Mutating a minibinder against NusB

The target is the transcription antitermination protein NusB from Alphaproteobacteria: MTQAVDTKIKFYSSKIRAKRNSRILAIQCIYAYETWLYHLDSVDINQLIIDVASINNFDLFDSTKKDPIDKKYLIHMIKGAIASLKELDHNASLYLAHDWKVERLPKLVKNVIRLGIYELINTNDLDKSIIINEYLDIAKLFNHEGEVGFINTVLDKVSKENL

The starting binder has 64 residues and three helices: MDEFDEILKEMEEETNKYEITVVKVALRHIARLINSGKGSEELEELYEKLSKLLEKMEKKLEEQ

The site is mostly helical. Binder helix 2 lies along target Q28, Y31, A32, D51, V52 and I55, with its first turn near target L108, L141 and F142. All three binder helices meet target W36. None of these binders has been made or tested, and both the structures and the binding effects are predictions.

1. In the E19→R/L33→N mutant, predicted recognition of the target is intact. On helix 2, E19 packs against target Y31 and L108 and hydrogen-bonds to Y31. Arginine keeps L108 but bonds to target H144 instead, perhaps a fair exchange. The polar N33 gives up leucine's contact with target L40 and only grazes target S42. With no net gain, the starting design stays.

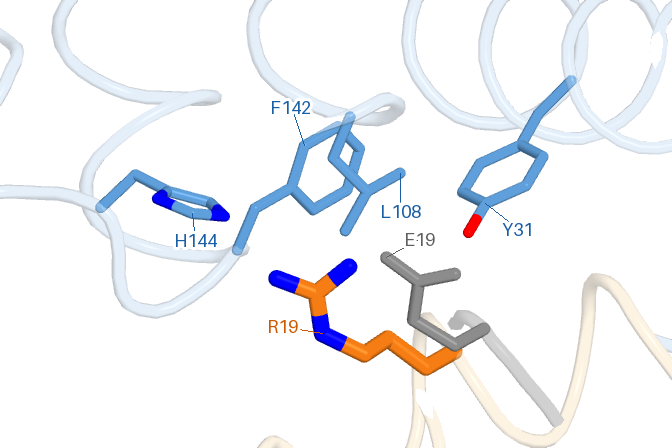
E19→R beside target Y31, L108, F142 and H144, with the old side chain gray, the new one orange and target residues blue. Only one of the repeated predictions is pictured each time, with dashes for its possible hydrogen bonds; the discussion ignores those that don't recur across predictions.

2. For T15→D/K17→P, the computed verdict is beneficial. Neither original residue has a lasting target contact, nor does D15, and P17 just brushes target N143. Further along, binder T21 gains a hydrogen bond to target N56. Proline suits the first turn of a helix, and an aspartate in the preceding loop can favor its positive end, so the pair may steady the start of helix 2. Their contributions can't be separated, and both go into the new best design so far.

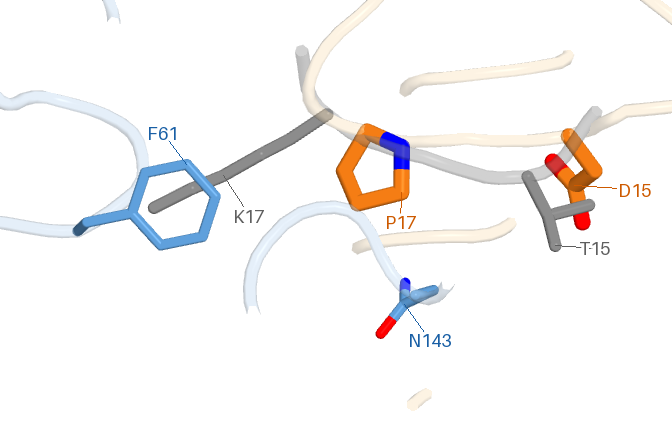
T15→D/K17→P with target F61 and N143.

3. Compared with the best design so far, E10→K/T21→V shows essentially no change in predicted affinity. E10 on helix 1 is by now only marginally touching target K107, and lysine loses that contact. Valine has threonine's shape without the hydroxyl, so it drops the hydrogen bonds to target Q28 and N56 while still packing on target Q28, V52 and I55. Shape may be what counts at 21. Neither mutation is kept.

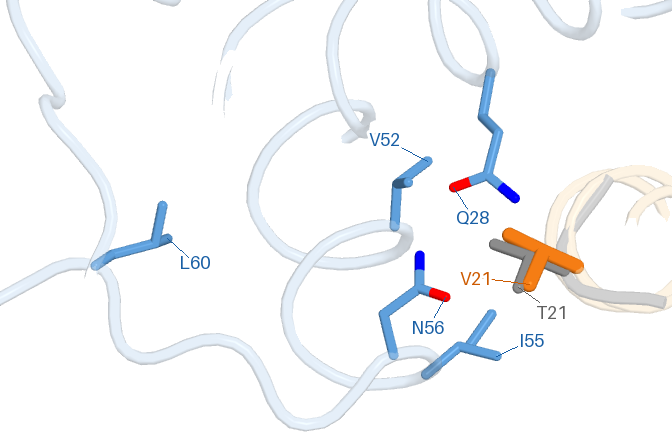
T21→V with target Q28, V52, I55 and N56.

4. With I20→Q, predicted affinity is lower. Neither side chain holds a steady target contact at this helix 2 position, so there is no direct explanation. Binder V22 does lose target Q28, and binder V25 loses target A32. Possibly the hydrophobic isoleucine supports the binder's own packing and helps seat the helix. I20 stays.

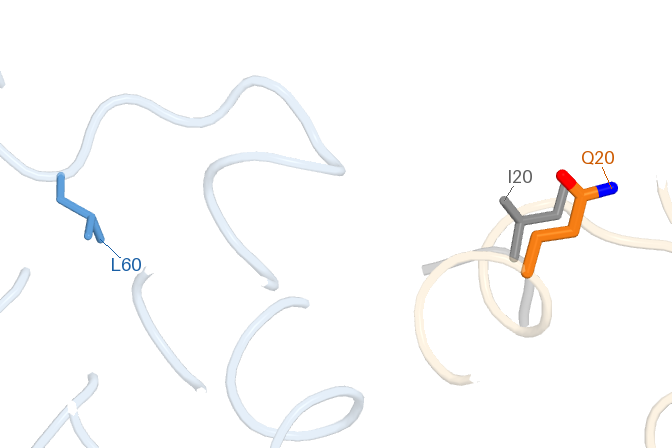
I20→Q with target L60.

5. In the E19→K/V25→I mutant, modelled recognition holds about level. Lysine keeps target L108 but loses both the packing and the hydrogen bond with target Y31. In the middle of helix 2, the larger isoleucine adds target Q28 and C29 to valine's contacts with A32 and V52. A gain at one position could be hiding a loss at the other. The pair is not adopted.

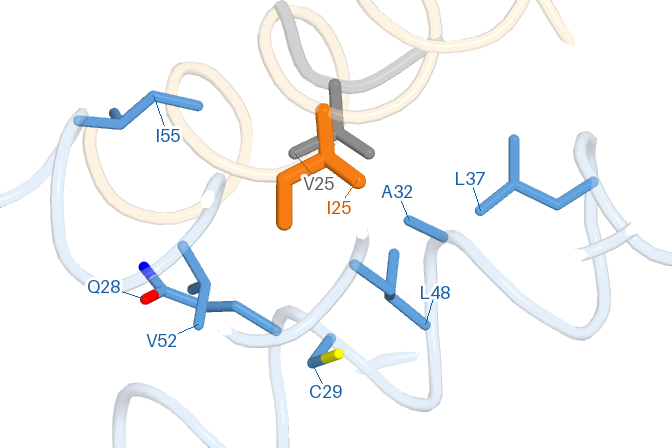
V25→I with target Q28, C29, A32 and V52.

6. The predicted verdict on K38→A is inconsequential. K38, in the loop after helix 2, forms a salt bridge with target D41, and alanine leaves no lasting contact. A charge pair on the rim competes with water, which may be why it is worth so little. The design keeps K38.

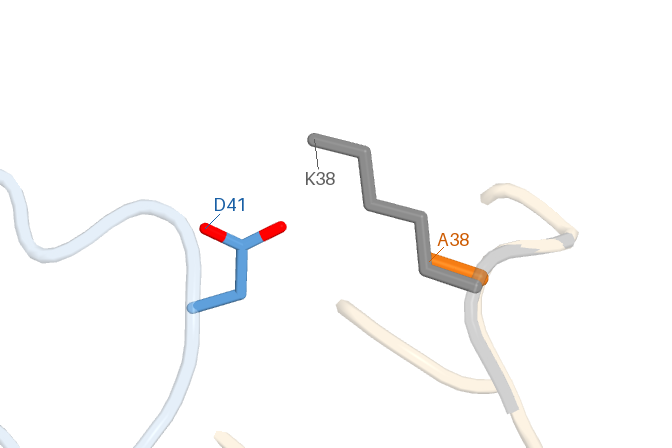
K38→A with target D41.

7. Against the best design so far, Y18→F/E19→W shows a predicted loss of affinity. F18 retains the backbone hydrogen bond to target Q28 and the packing on target F142, but exchanges target L141 for I27, Q28 and L108. W19 rests on target Y31 without glutamate's hydrogen bond or L108 contact. The binder shifts, and helix 1 loses contacts with target T35, W36 and H39. The bulky indole may be responsible, but neither mutation is isolated, and both are dropped.

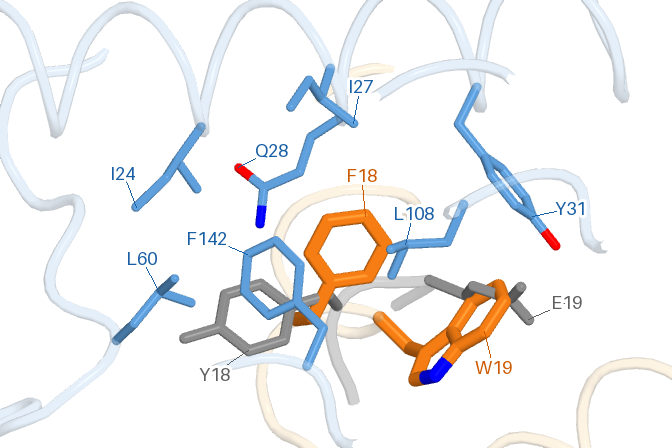
Y18→F/E19→W with target I27, Q28, Y31, L108 and F142.

8. For L8→V/E19→Q, computed affinity is similar. Shortening L8 on helix 1 leaves it hardly reaching target W36. Glutamine preserves the hydrogen bond and packing with target Y31, though it loses target L108. This suggests that 19 needs no negative charge and that L8 contributes little. The best design so far is unchanged.

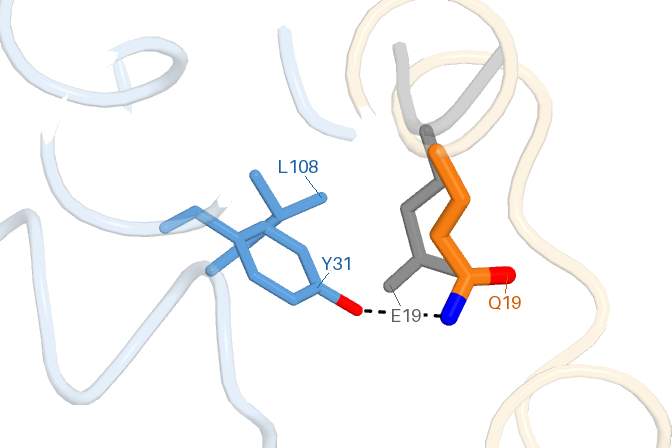
E19→Q with target Y31 and L108.

9. With I7→V/R28→I, predicted recognition is preserved. On helix 1, valine covers target T35 and W36 as isoleucine does. On helix 2, R28 lies against target D51 and I55 and forms a salt bridge with D51, whereas isoleucine keeps only I55. That salt bridge looks dispensable, perhaps because binder R32 can pair with the same aspartate. Neither mutation is carried forward.

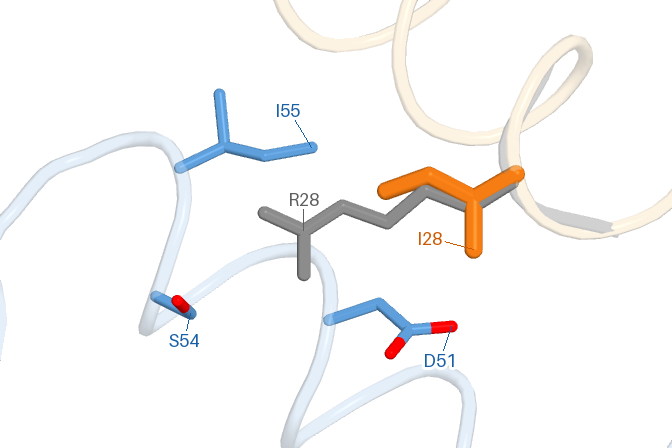
R28→I with target D51, S54 and I55.

10. M11→L/R28→W is predicted to be detrimental. Leucine on helix 1 packs on target W36, like the methionine it replaces. W28 still covers target D51 and I55 but has no salt bridge, and binder T21 loses its bond to target N56. Since mutant 9 tolerates losing the salt bridge, tryptophan's bulk or the branching of L11 seems a likelier cause. Both are discarded.

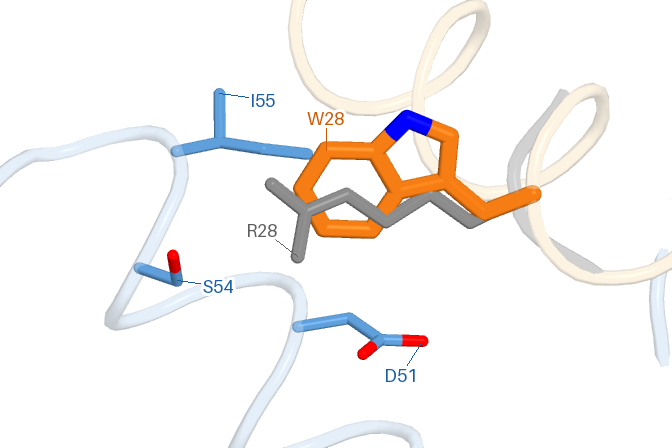
R28→W with target D51, S54 and I55.

11. Relative to the best design so far, Y18→L loses predicted affinity. Tyrosine lies against target L141 and F142 while its backbone hydrogen-bonds to target Q28. Leucine retains only F142, and neighboring binder E19 loses target L108. A broad ring probably fills this hydrophobic patch and positions the first turn of helix 2 better than a shorter, branched chain. Y18 stays.

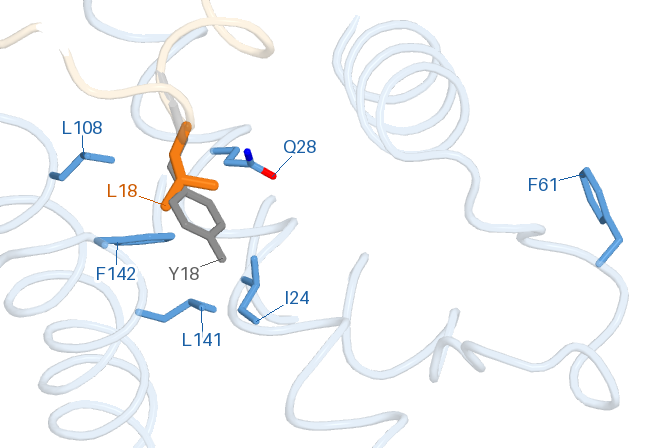
Y18→L with target Q28, L108, L141 and F142.

12. With V22→L, modelled affinity goes down. Valine on helix 2 fits against target Q28, Y31 and A32. Leucine keeps the latter two and gains a backbone hydrogen bond to target W36, but binder Y18 and T21 lose their bonds to target Q28 and N56, respectively. The extra length probably nudges the helix out of its seat, so V22 is retained.

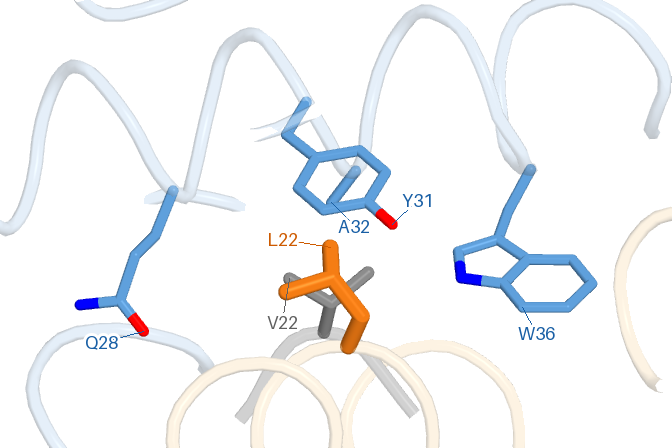
V22→L with target Q28, Y31, A32 and W36.

13. In the A26→G mutant, predicted recognition is better. Alanine's methyl group on helix 2 presses on target W36, which glycine scarcely touches. One turn away, binder V22 now packs on W36 and hydrogen-bonds to it through the backbone. Binder M11 regains target Y31, although binder I7 and L8 lose W36. Glycine usually destabilizes a helix, but here it may make room for the indole to settle against the backbone. G26 joins D15 and P17 in the best design so far.

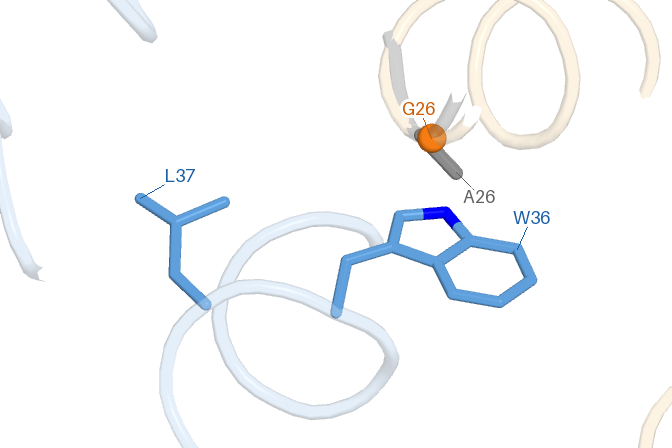
A26→G with target W36 and L37.

14. The computed verdict on E19→A/H29→L is detrimental. Alanine loses the hydrogen bond to target Y31 and the packing on target L108, keeping only a faint touch of Y31. H29 on helix 2 contacts target L37, L40 and S42 and hydrogen-bonds to the S42 backbone. Leucine cannot make that bond and packs on target W36, L40 and V43 instead. Either loss could matter, and the pair is rejected.

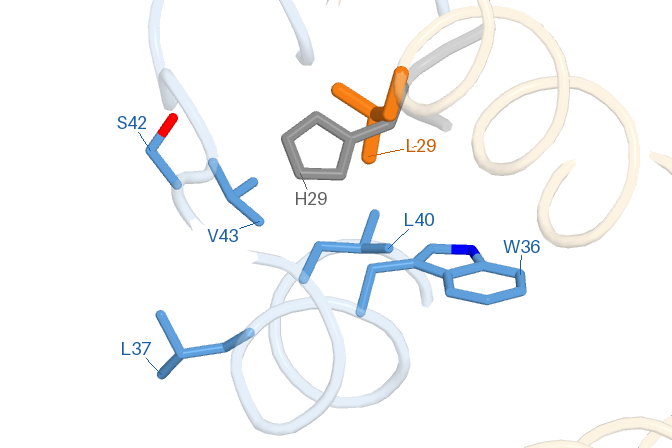
H29→L with target W36, L37, L40, S42 and V43.

15. Compared with the best design so far, V22→W/L50→Y shows a large loss of predicted affinity. W22 adds packing on target T35 and a hydrogen bond to target Y31. Y50 on helix 3 keeps leucine's contact with target W36 and bonds to target H39. However, helix 1 loses contacts with target Y31, L40 and K107. Crowding at 22 would agree with mutant 12, though Y50 may share the blame. Neither is kept.

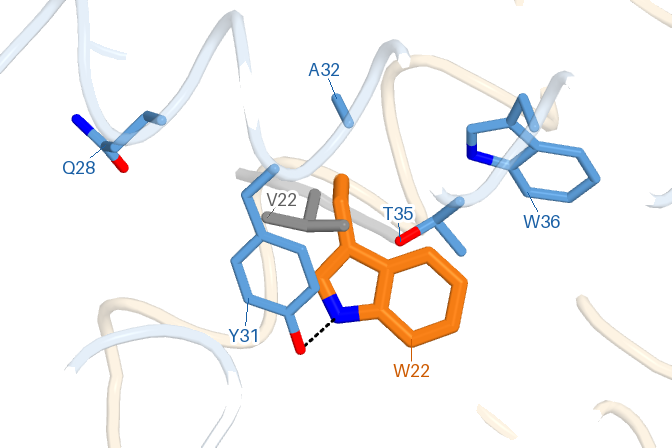
V22→W with target Y31, A32, T35 and W36.

16. For E19→A alone, predicted affinity is lower. The short side chain loses target Y31 and only skims target L108, while binder F4 comes away from target H39 and L40. This mutation could therefore account for the loss in mutant 14, leaving H29→L unresolved. Arginine, lysine and glutamine are all tolerated at 19 in paired mutants, so a long, flexible polar chain seems to matter more than one particular bond. E19 stays.

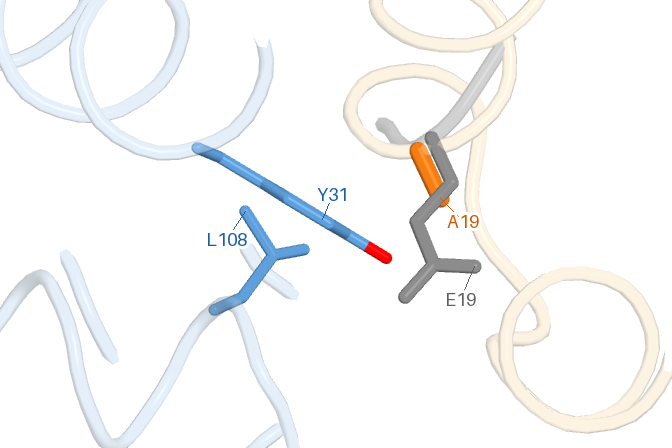
E19→A with target Y31 and L108.

17. In the I7→T mutant, computed recognition is about the same. In this background, isoleucine packs only on target T35, and the smaller, polar threonine makes just a glancing contact. As the valine in mutant 9 also suggests, this helix 1 position seems undemanding. The mutation is not adopted.

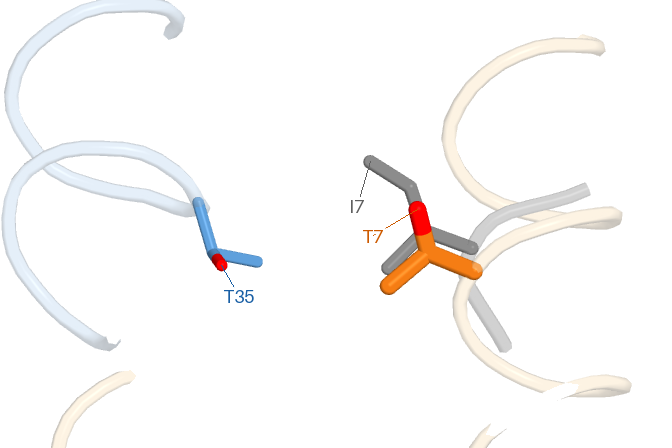
I7→T with target T35.

The best design overall is mutant 13, carrying T15→D/K17→P/A26→G, and it is predicted to bind far better than the start: MDEFDEILKEMEEEDNPYEITVVKVGLRHIARLINSGKGSEELEELYEKLSKLLEKMEKKLEEQ

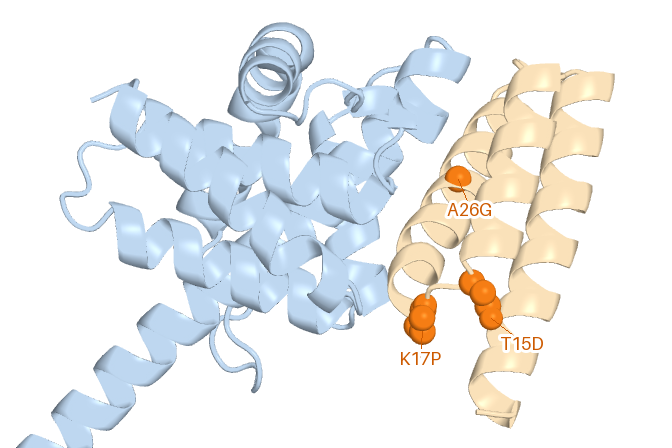
The final complex, with the target pale blue, the binder pale orange and side chains that differ from the start as orange spheres.

The predictions favor a closely seated helix 2 carrying the interface. They prefer tyrosine at binder 18 against target L141 and F142, a long polar chain at 19 by target Y31 and L108, and a compact valine at 22 against target Y31 and A32. Glycine at 26 appears to leave room for target W36. D15 and P17 are favored together, and isoleucine at 20 beats glutamine despite making no steady contact.

Binder 21 and 25 seem to accept small, branched side chains facing target V52 and A32. Binder H29 and L33 cover target L40, while F4 and L50 flank target W36, though none of these four is tested alone. Binder 7 and 38 look forgiving, as do 8, 10 and the salt bridge at 28 on the evidence of paired mutants. The predictions argue against leucine at 18, alanine at 19 and enlarging 22. Tryptophan at 19, 22 or 28 is also suspect, since every mutant containing it fares worse, although each carries a second mutation.